# Variants of a minibinder against SarZ

The target is the bacterial HTH-type transcriptional regulator SarZ.

Target sequence: MVNGGYKNDLNLDEKVMMAVVRLAEFFKKNSANIFKNYGLTFPQYNVLRVLDSSENRQNTISNVGKIMLVSGANMTGIAKRLEKNGFLLRKSDPRDERVTLLKITPKGREQLKNISSEKDANIARYLEHFSDEQKKEVLALLRSVIRETDLY

Starting binder sequence: MTFKEVIKKYILYDPEHAQELAKEFEKAVKESNASEEDKERLLRALQILKHAFPFLSVSGGSSEYVDRVLSAIRKAIVDTLRVVFGGSQ

Here is the predicted structure of the unmutated complex.
Amino acid sequence: MVNGGYKNDLNLDEKVMMAVVRLAEFFKKNSANIFKNYGLTFPQYNVLRVLDSSENRQNTISNVGKIMLVSGANMTGIAKRLEKNGFLLRKSDPRDERVTLLKITPKGREQLKNISSEKDANIARYLEHFSDEQKKEVLALLRSVIRETDLY
Amino acid sequence: MTFKEVIKKYILYDPEHAQELAKEFEKAVKESNASEEDKERLLRALQILKHAFPFLSVSGGSSEYVDRVLSAIRKAIVDTLRVVFGGSQ
Repeated sequence: MVNGGYKNDLNLDEKVMMAVVRLAEFFKKNSANIFKNYGLTFPQYNVLRVLDSSENRQNTISNVGKIMLVSGANMTGIAKRLEKNGFLLRKSDPRDERVTLLKITPKGREQLKNISSEKDANIARYLEHFSDEQKKEVLALLRSVIRETDLY
Repeated sequence: MTFKEVIKKYILYDPEHAQELAKEFEKAVKESNASEEDKERLLRALQILKHAFPFLSVSGGSSEYVDRVLSAIRKAIVDTLRVVFGGSQ
């Protein structure tokens, strides 16, 4: 393969950027479809993830909202839908009835496991034709670019 | 290692290490000489790093929401470094 003769790197740089953008959009959409197939929105999935990572797999609705940067009104709606589907339990804190505790159920934990496994399998399908060495090289290149950016 | 390099290494490149970093920072906060009010504030702020957002890349949220989350994570790390490592002298 001969790579001589092309002197203007602007078009090649743009092609690389466009490929990254297209892949990012594809994987975002693909992940959203996986959540939808399991009957969850992204915020609902995140609530379950926060609960599963919490001590005793429970947390107050107020604290979950603070972690997710989601308003109390939105949290109540999310929690009600998750409870209706059996993915979490809501109850009042015995020490203060104004405090609502959320606890992820075994059904909710199973949904998280299923989504994780399907996401991993789906990603692997698109990358299965590349060796681990090739994947490591691409990852290193992308991380090098990220290191030079001014991301928050 | 600079603050930006810490963030890029642990939050953006390998989100699983963000949880380990949060646990280390929580221990450092609890053991520090900070006021109880500062300890409570920092521990609460570190919950974002510990629990929620190693998977921001799969988010369907708006870019404004993602920016707020990343800003909150950065603030939690910066505040912890300032209080625990800058004030222990």

Every structure and outcome here is a computed prediction, and none has been tested in the laboratory.

1. The first candidate carries Ile48Met in the binder's third helix, where isoleucine only grazes the target's Ile67 and Leu69. The mutation is expected to hurt, so the starting sequence remains the working design. The variant cannot be placed on the target with confidence, which leaves no new contacts to explain the result.

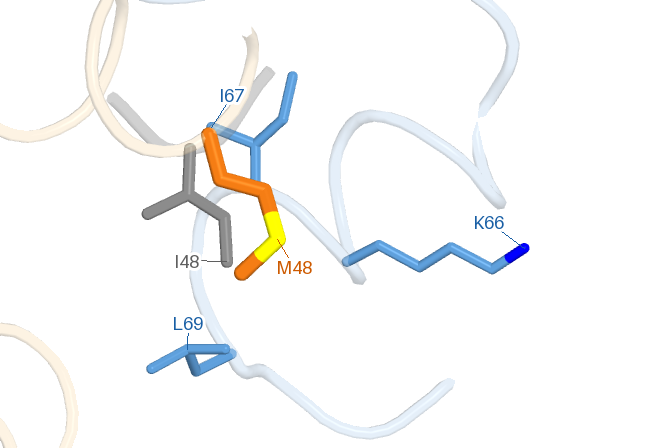
Ile48Met near the target's Lys66, Ile67 and Leu69, with the old side chain in gray, the new one in orange and target residues in blue. Throughout, dashed lines are the polar contacts of just the one model drawn; the discussion ignores those that don't recur across predictions.

2. Ile7Gln replaces a hydrophobic residue in the first helix that rests against the target's Tyr152. This change is expected to help, and the candidate becomes the working design. Glutamine only brushes the target's Arg147 and Tyr152, but binder Ile11 now meets target Arg143 and Arg147, and binder His51 reaches target Ile67. The benefit may come from letting other residues settle more closely.

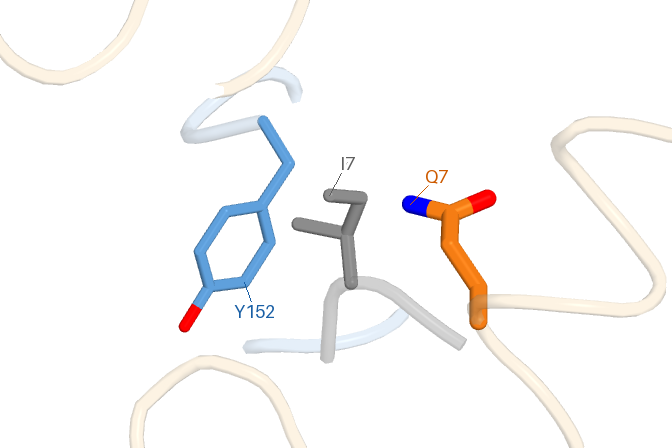
Ile7Gln beside the target's Tyr152.

3. In the fourth helix, Arg74Ile removes an arginine that lies against the target's Tyr152 and hydrogen-bonds to its backbone. It is expected to hurt badly and is dropped. No reliable binding pose emerges. Tyr152 ends the target chain, and a long, positively charged hydrogen-bond donor plausibly suits that terminus far better than a short hydrocarbon does.

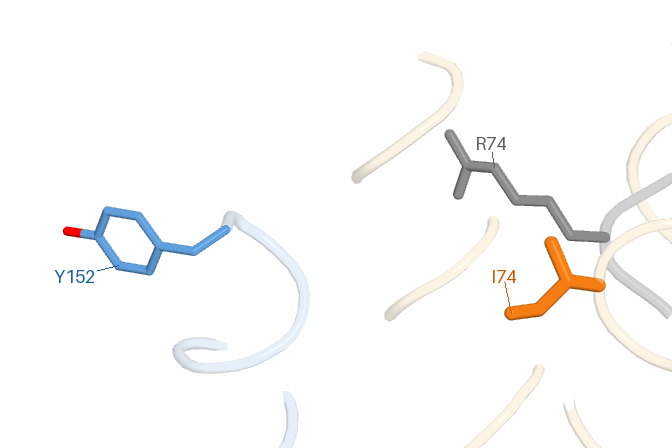
Arg74Ile and the target's Tyr152.

4. Tyr65Phe takes the hydroxyl off a fourth-helix tyrosine that contacts the target's Phe42 and Met68 and hydrogen-bonds to the Met68 backbone. Small as it is, the mutation is expected to hurt greatly, and tyrosine stays. The variant has no dependable placement on the target. Because the ring is preserved, the missing hydrogen bond is the likeliest cause.

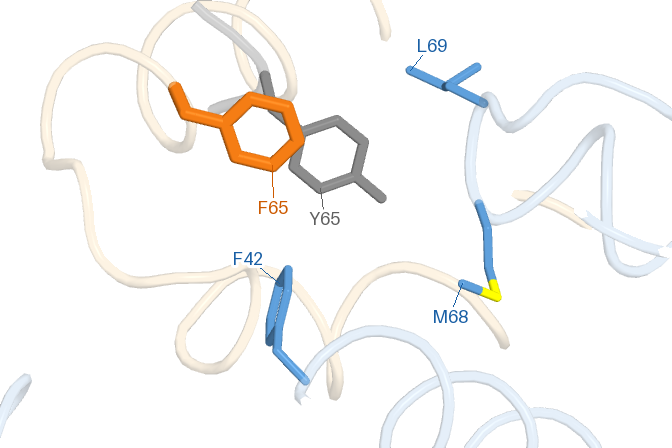
Tyr65Phe laid onto the earlier design's pose, with the target's Phe42, Met68 and Leu69.

5. Gly60Lys puts a long, charged side chain on a binder loop where glycine makes only glancing contact with the target's Lys28 and Phe42. Lysine is expected to hurt severely, so it is not kept. The modelled complex is too uncertain to read. Crowding, repulsion from target Lys28 and the loss of a backbone shape that glycine allows are all possible explanations.

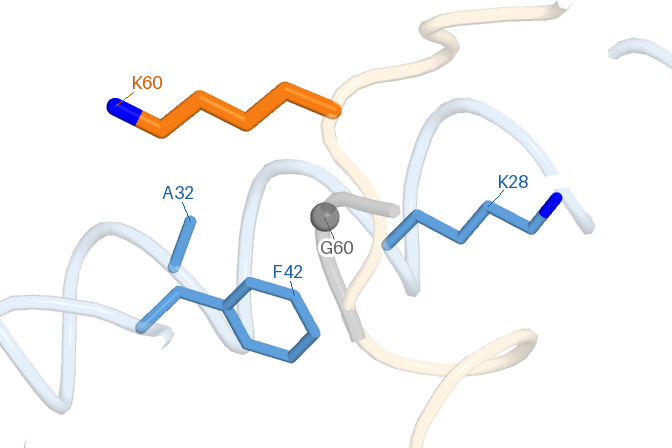
Gly60Lys near the target's Lys28, Ala32 and Phe42.

6. Pro54Asp changes a third-helix proline that leans on the target's Arg49. The swap is expected to help and joins Gln7 in the working design. Aspartate keeps that contact and adds a salt bridge to the arginine, although binder His51 no longer rests against target Ser53. Charge pairing probably accounts for the gain, and removing a proline may also ease strain in the helix.

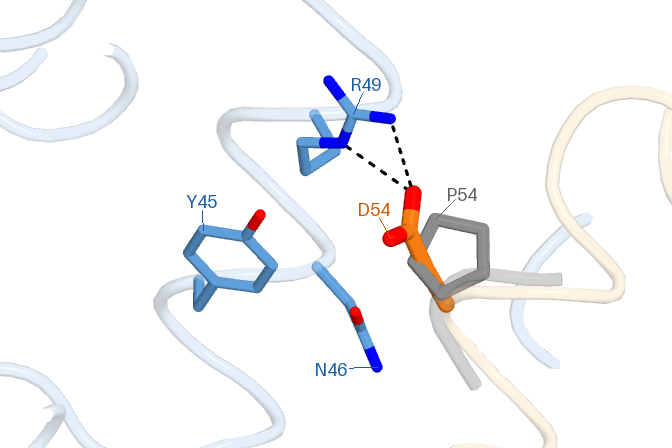
Pro54Asp with the target's Tyr45, Asn46 and Arg49.

7. Arg74Phe puts an aromatic ring in place of the arginine that hydrogen-bonds to the backbone of target Tyr152. Like isoleucine before it, phenylalanine is expected to hurt a great deal, and arginine is retained. Again the binder cannot be positioned reliably. Neither hydrophobic side chain can donate a hydrogen bond, which suggests that this position needs polar or charged chemistry more than bulk.

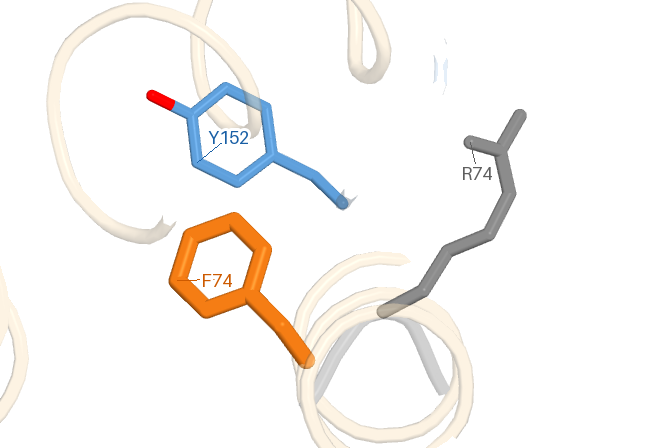
Arg74Phe laid onto the earlier design's pose, beside the target's Tyr152.

8. Gln47Tyr enlarges a third-helix residue that sits against the target's Ile67. The larger side chain is expected to hurt, leaving the working design unchanged. Tyrosine touches target Val50, Ser53 and Ile67 and hydrogen-bonds to Ser53, while binder His51 loses its own hold on Val50 and its hydrogen bond to Ser53. Farther away, contacts shift around target Arg143, Ile146 and Arg147, including a new salt bridge from binder Glu16 to Arg143. The ring may be gaining its contacts at its neighbor's expense.

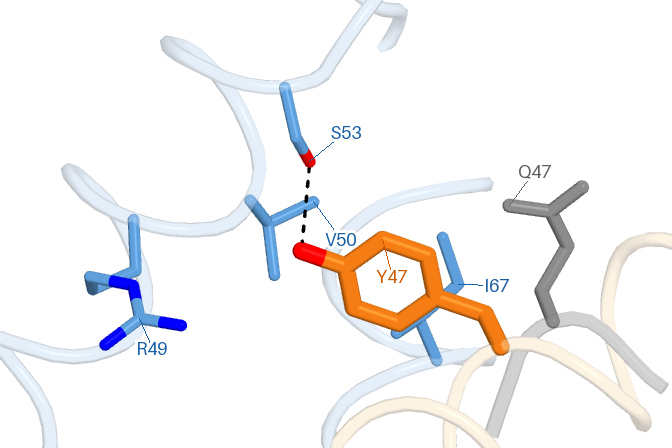
Gln47Tyr among the target's Arg49, Val50, Ser53 and Ile67.

9. Tyr65Phe comes up again, now in a binder that carries Asp54, where the tyrosine still hydrogen-bonds to the backbone of target Met68. Once more it is expected to hurt sharply and is set aside. No trustworthy pose results, so the added salt bridge apparently cannot make up for the hydroxyl.

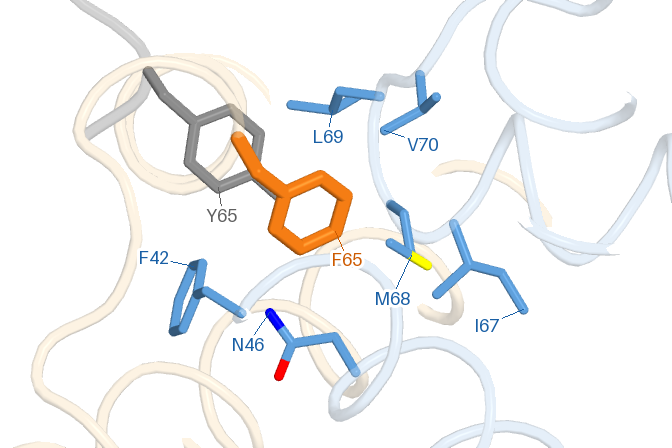
Tyr65Phe laid onto the earlier design's pose, near target residues including Phe42, Asn46 and Met68.

10. Ser59Gly strips the side chain from a loop residue in contact with the target's Ser31 and Phe35. Removing it is expected to help, and Gly59 is carried forward. Glycine only skims the target's Lys28, Ser31 and Ala32, so direct contacts do not explain the improvement. Its greater backbone freedom may let the loop lie more comfortably along this target helix.

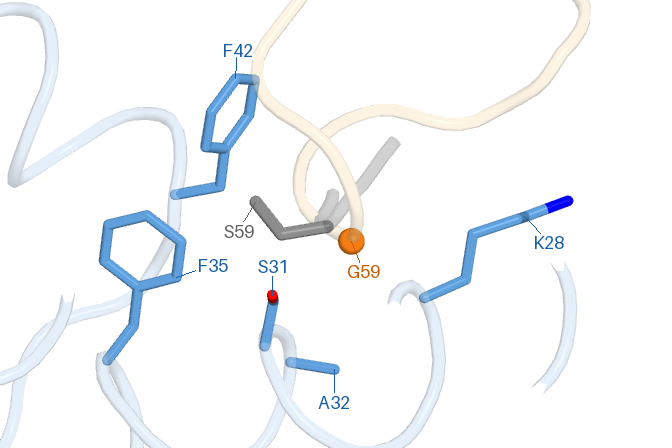
Ser59Gly with the target's Lys28, Ser31, Ala32, Phe35 and Phe42.

11. Arg44Gln changes a third-helix arginine that lies close to the target's Lys66, which is also positively charged. Glutamine is expected to help here, and it enters the working design. It hydrogen-bonds to target Asn63 and settles against Lys66, though binder Tyr13 loses contact with target Ile146, as does binder Leu70 with target Tyr152. Trading repulsion for a neutral hydrogen-bonding group likely outweighs those losses.

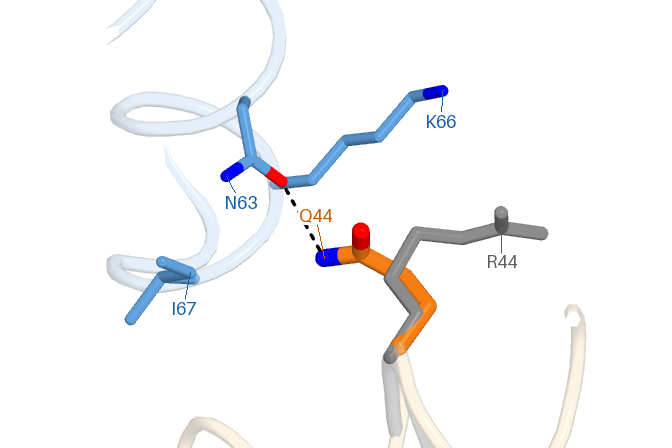
Arg44Gln beside the target's Asn63, Lys66 and Ile67.

12. Asp67Glu lengthens an acidic residue in the binder's fourth helix that has no consistent contact with the target. It is expected to make little difference, and aspartate stays. Glutamate likewise finds no lasting partner, although binder Arg74 comes to rest against target Tyr152. A neutral result is reasonable when the charge is conserved and the residue lies outside the interface.

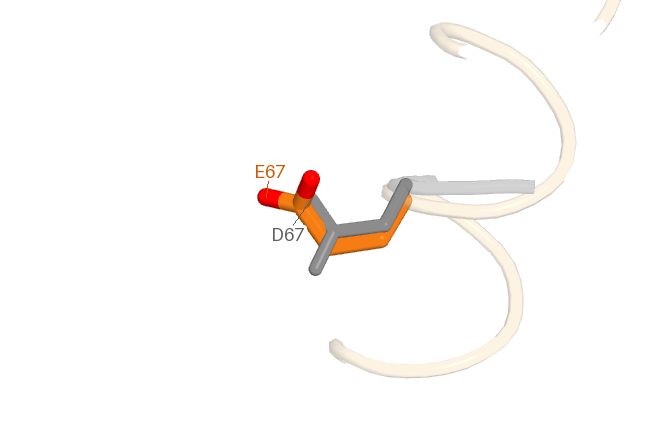
Asp67Glu, with no target residue close enough to be drawn.

13. Val69Ile adds a carbon to a fourth-helix valine that lightly touches the target's Leu69. The addition is expected to hurt and is not adopted. Isoleucine makes fuller contact with that leucine, but binder Gln7 loses the contact it has by now formed with target Tyr152. Extra bulk may nudge the binder enough to loosen the fit elsewhere.

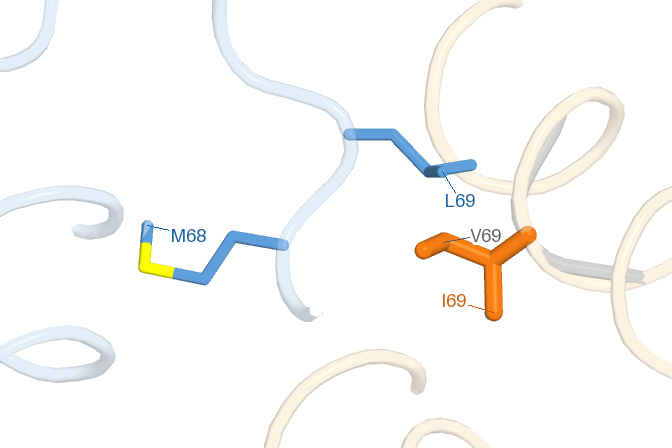
The binder's Val69Ile next to the target's Met68 and Leu69.

14. Tyr13Trp places a bigger ring at a loop position where tyrosine just reaches the target's Leu151. This mutation is expected to hurt, so the working design keeps tyrosine. Tryptophan lies against both Ile146 and Leu151 of the target. These closer contacts do not account for the decline, a reminder that more hydrophobic contact need not mean a better prediction.

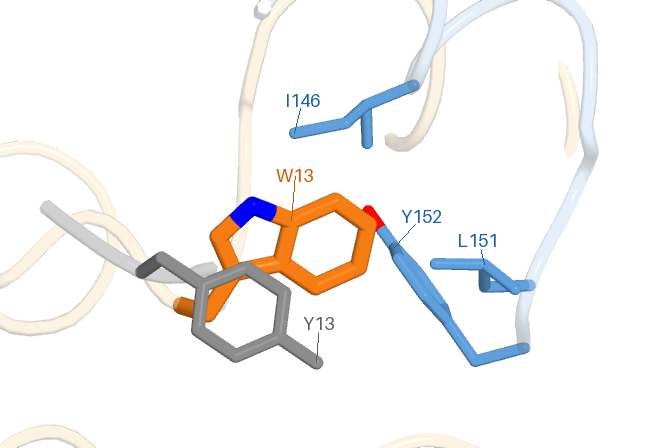
Tyr13Trp with the target's Ile146, Leu151 and Tyr152.

15. Gln7Val returns a branched hydrophobic residue to the first helix, where glutamine rests on the target's Tyr152. Valine is expected to hurt, and Gln7 remains. The contact with Tyr152 survives, but binder Asp54 fits less closely against target Arg49. Since both isoleucine and valine fare worse than glutamine, this position may prefer a polar side chain, or one that lacks the branching near the backbone that helices accommodate less easily.

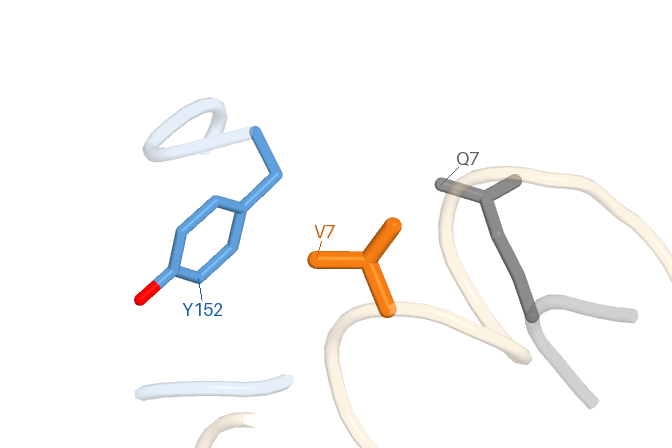
Gln7Val beside the target's Tyr152, with the old binder laid onto the new pose.

16. Arg68Tyr replaces a fourth-helix arginine that lies along the target's Leu69 and hydrogen-bonds to its backbone. The replacement is expected to hurt considerably more than a modest setback would, ranking far below the working design, and is discarded. Tyrosine still touches Leu69 but makes no such bond. The binder's loop also shifts: Ser57 loses its hydrogen bond to target Lys119, and Val58 moves from target Phe27 to Phe35 and Phe42. The lost bonds probably matter more than the one that binder Arg74 regains with the backbone of target Tyr152.

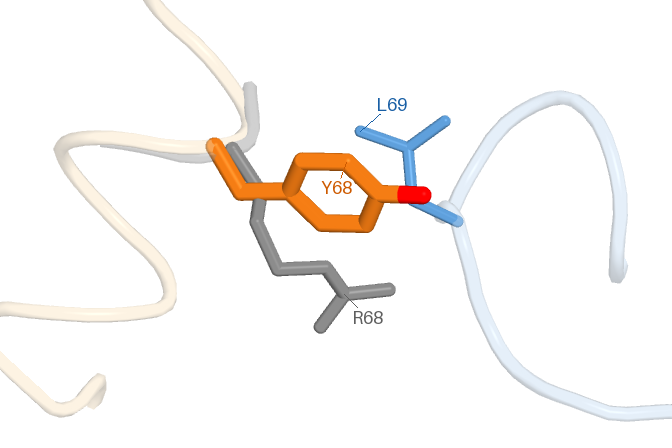
Arg68Tyr against the target's Leu69.

17. Tyr65Trp enlarges the ring that touches the target's Phe42 and hydrogen-bonds to the backbone of target Met68. It is expected to hurt, though less drastically than phenylalanine in the earlier candidates, and tyrosine is kept. Tryptophan preserves both interactions, but binder Ser57 again parts from target Lys119, and binder Val58 leaves target Phe27 for Ser31 and Phe35. Binder Tyr13 also regains target Ile146. Keeping a hydrogen-bond donor seems to limit the damage, while the larger ring may displace the loop.

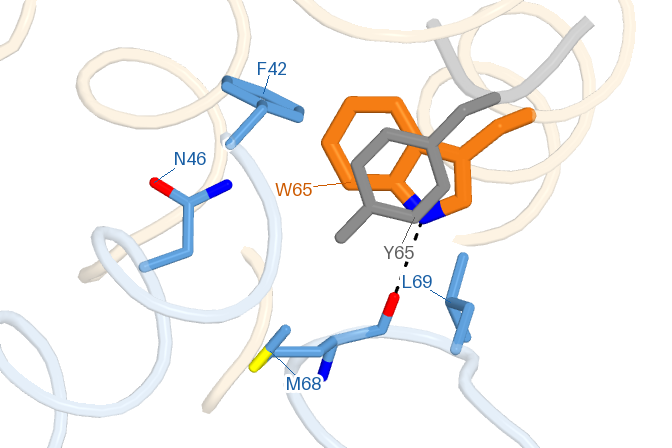
Tyr65Trp with the target's Phe42, Asn46, Met68 and Leu69.

18. Leu12Phe alters a loop residue that sits against the target's Tyr152. It is expected neither to help nor to hurt appreciably, so leucine stays. Phenylalanine holds the same contact, and binder Leu70 also comes up against Tyr152. The position appears to accept either hydrophobic shape.

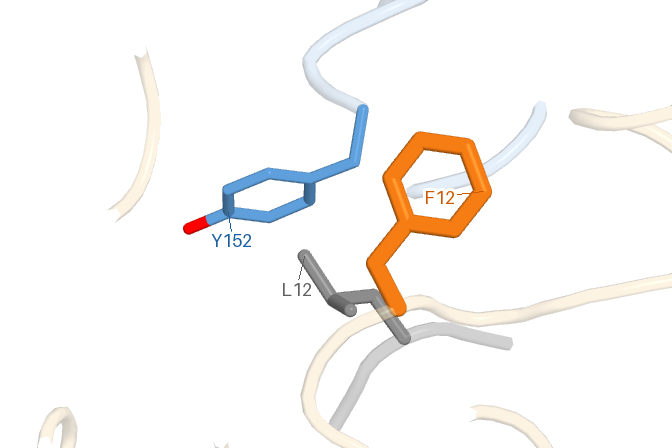
Leu12Phe beside the target's Tyr152.

The best design of the series combines Ile7Gln, Arg44Gln, Pro54Asp and Ser59Gly. It is predicted to be far better than the starting binder, and its interface is modelled with confidence.

Its sequence: MTFKEVQKKYILYDPEHAQELAKEFEKAVKESNASEEDKERLLQALQILKHAFDFLSVGGGSSEYVDRVLSAIRKAIVDTLRVVFGGSQ

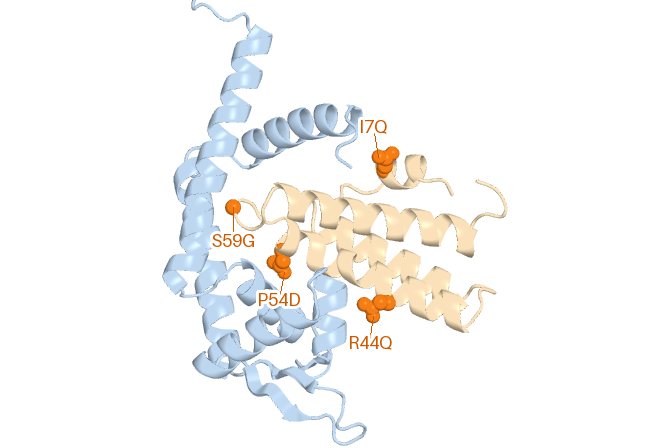
The whole final complex, with the target in pale blue, the binder in pale orange and the side chains that differ from the start as orange spheres.

Against SarZ, the predictions favor a binder that hydrogen-bonds to the target's backbone at Met68 and Leu69, using Tyr65 and Arg68. They also strongly favor binder Arg74 over hydrophobic replacements, although its bond to target Tyr152 comes and goes and is absent from the final model. Around these positions, the binder's Gln47, Ile48, His51, Phe55 and Ala72 cover a largely hydrophobic target patch formed by Val50, Ile67, Met68 and Leu69.

Near the target's positive charges, the predictions favor acidic or neutral polar partners: binder Asp54 for target Arg49, and binder Gln44 for target Lys66 and nearby Asn63. Toward the end of the target chain, binder Asp14 pairs with target Arg143, binder Ile11 lies against target Arg143 and Arg147, and binder Gln7 and Leu12 meet target Tyr152. Glycine is preferred at binder positions 59 and 60, in the loop that brings Ser57 to the target's Phe42 and Lys119 and Val58 to the target's Phe27 and Lys28.

The predictions disfavor removing the side chains that hydrogen-bond to the target's backbone, placing a positive charge beside target Lys66, and putting isoleucine or valine at binder position 7. They also argue against methionine at binder position 48 and against extra bulk at binder positions 13, 47, 65 and 69, even where the larger residue touches more of the target.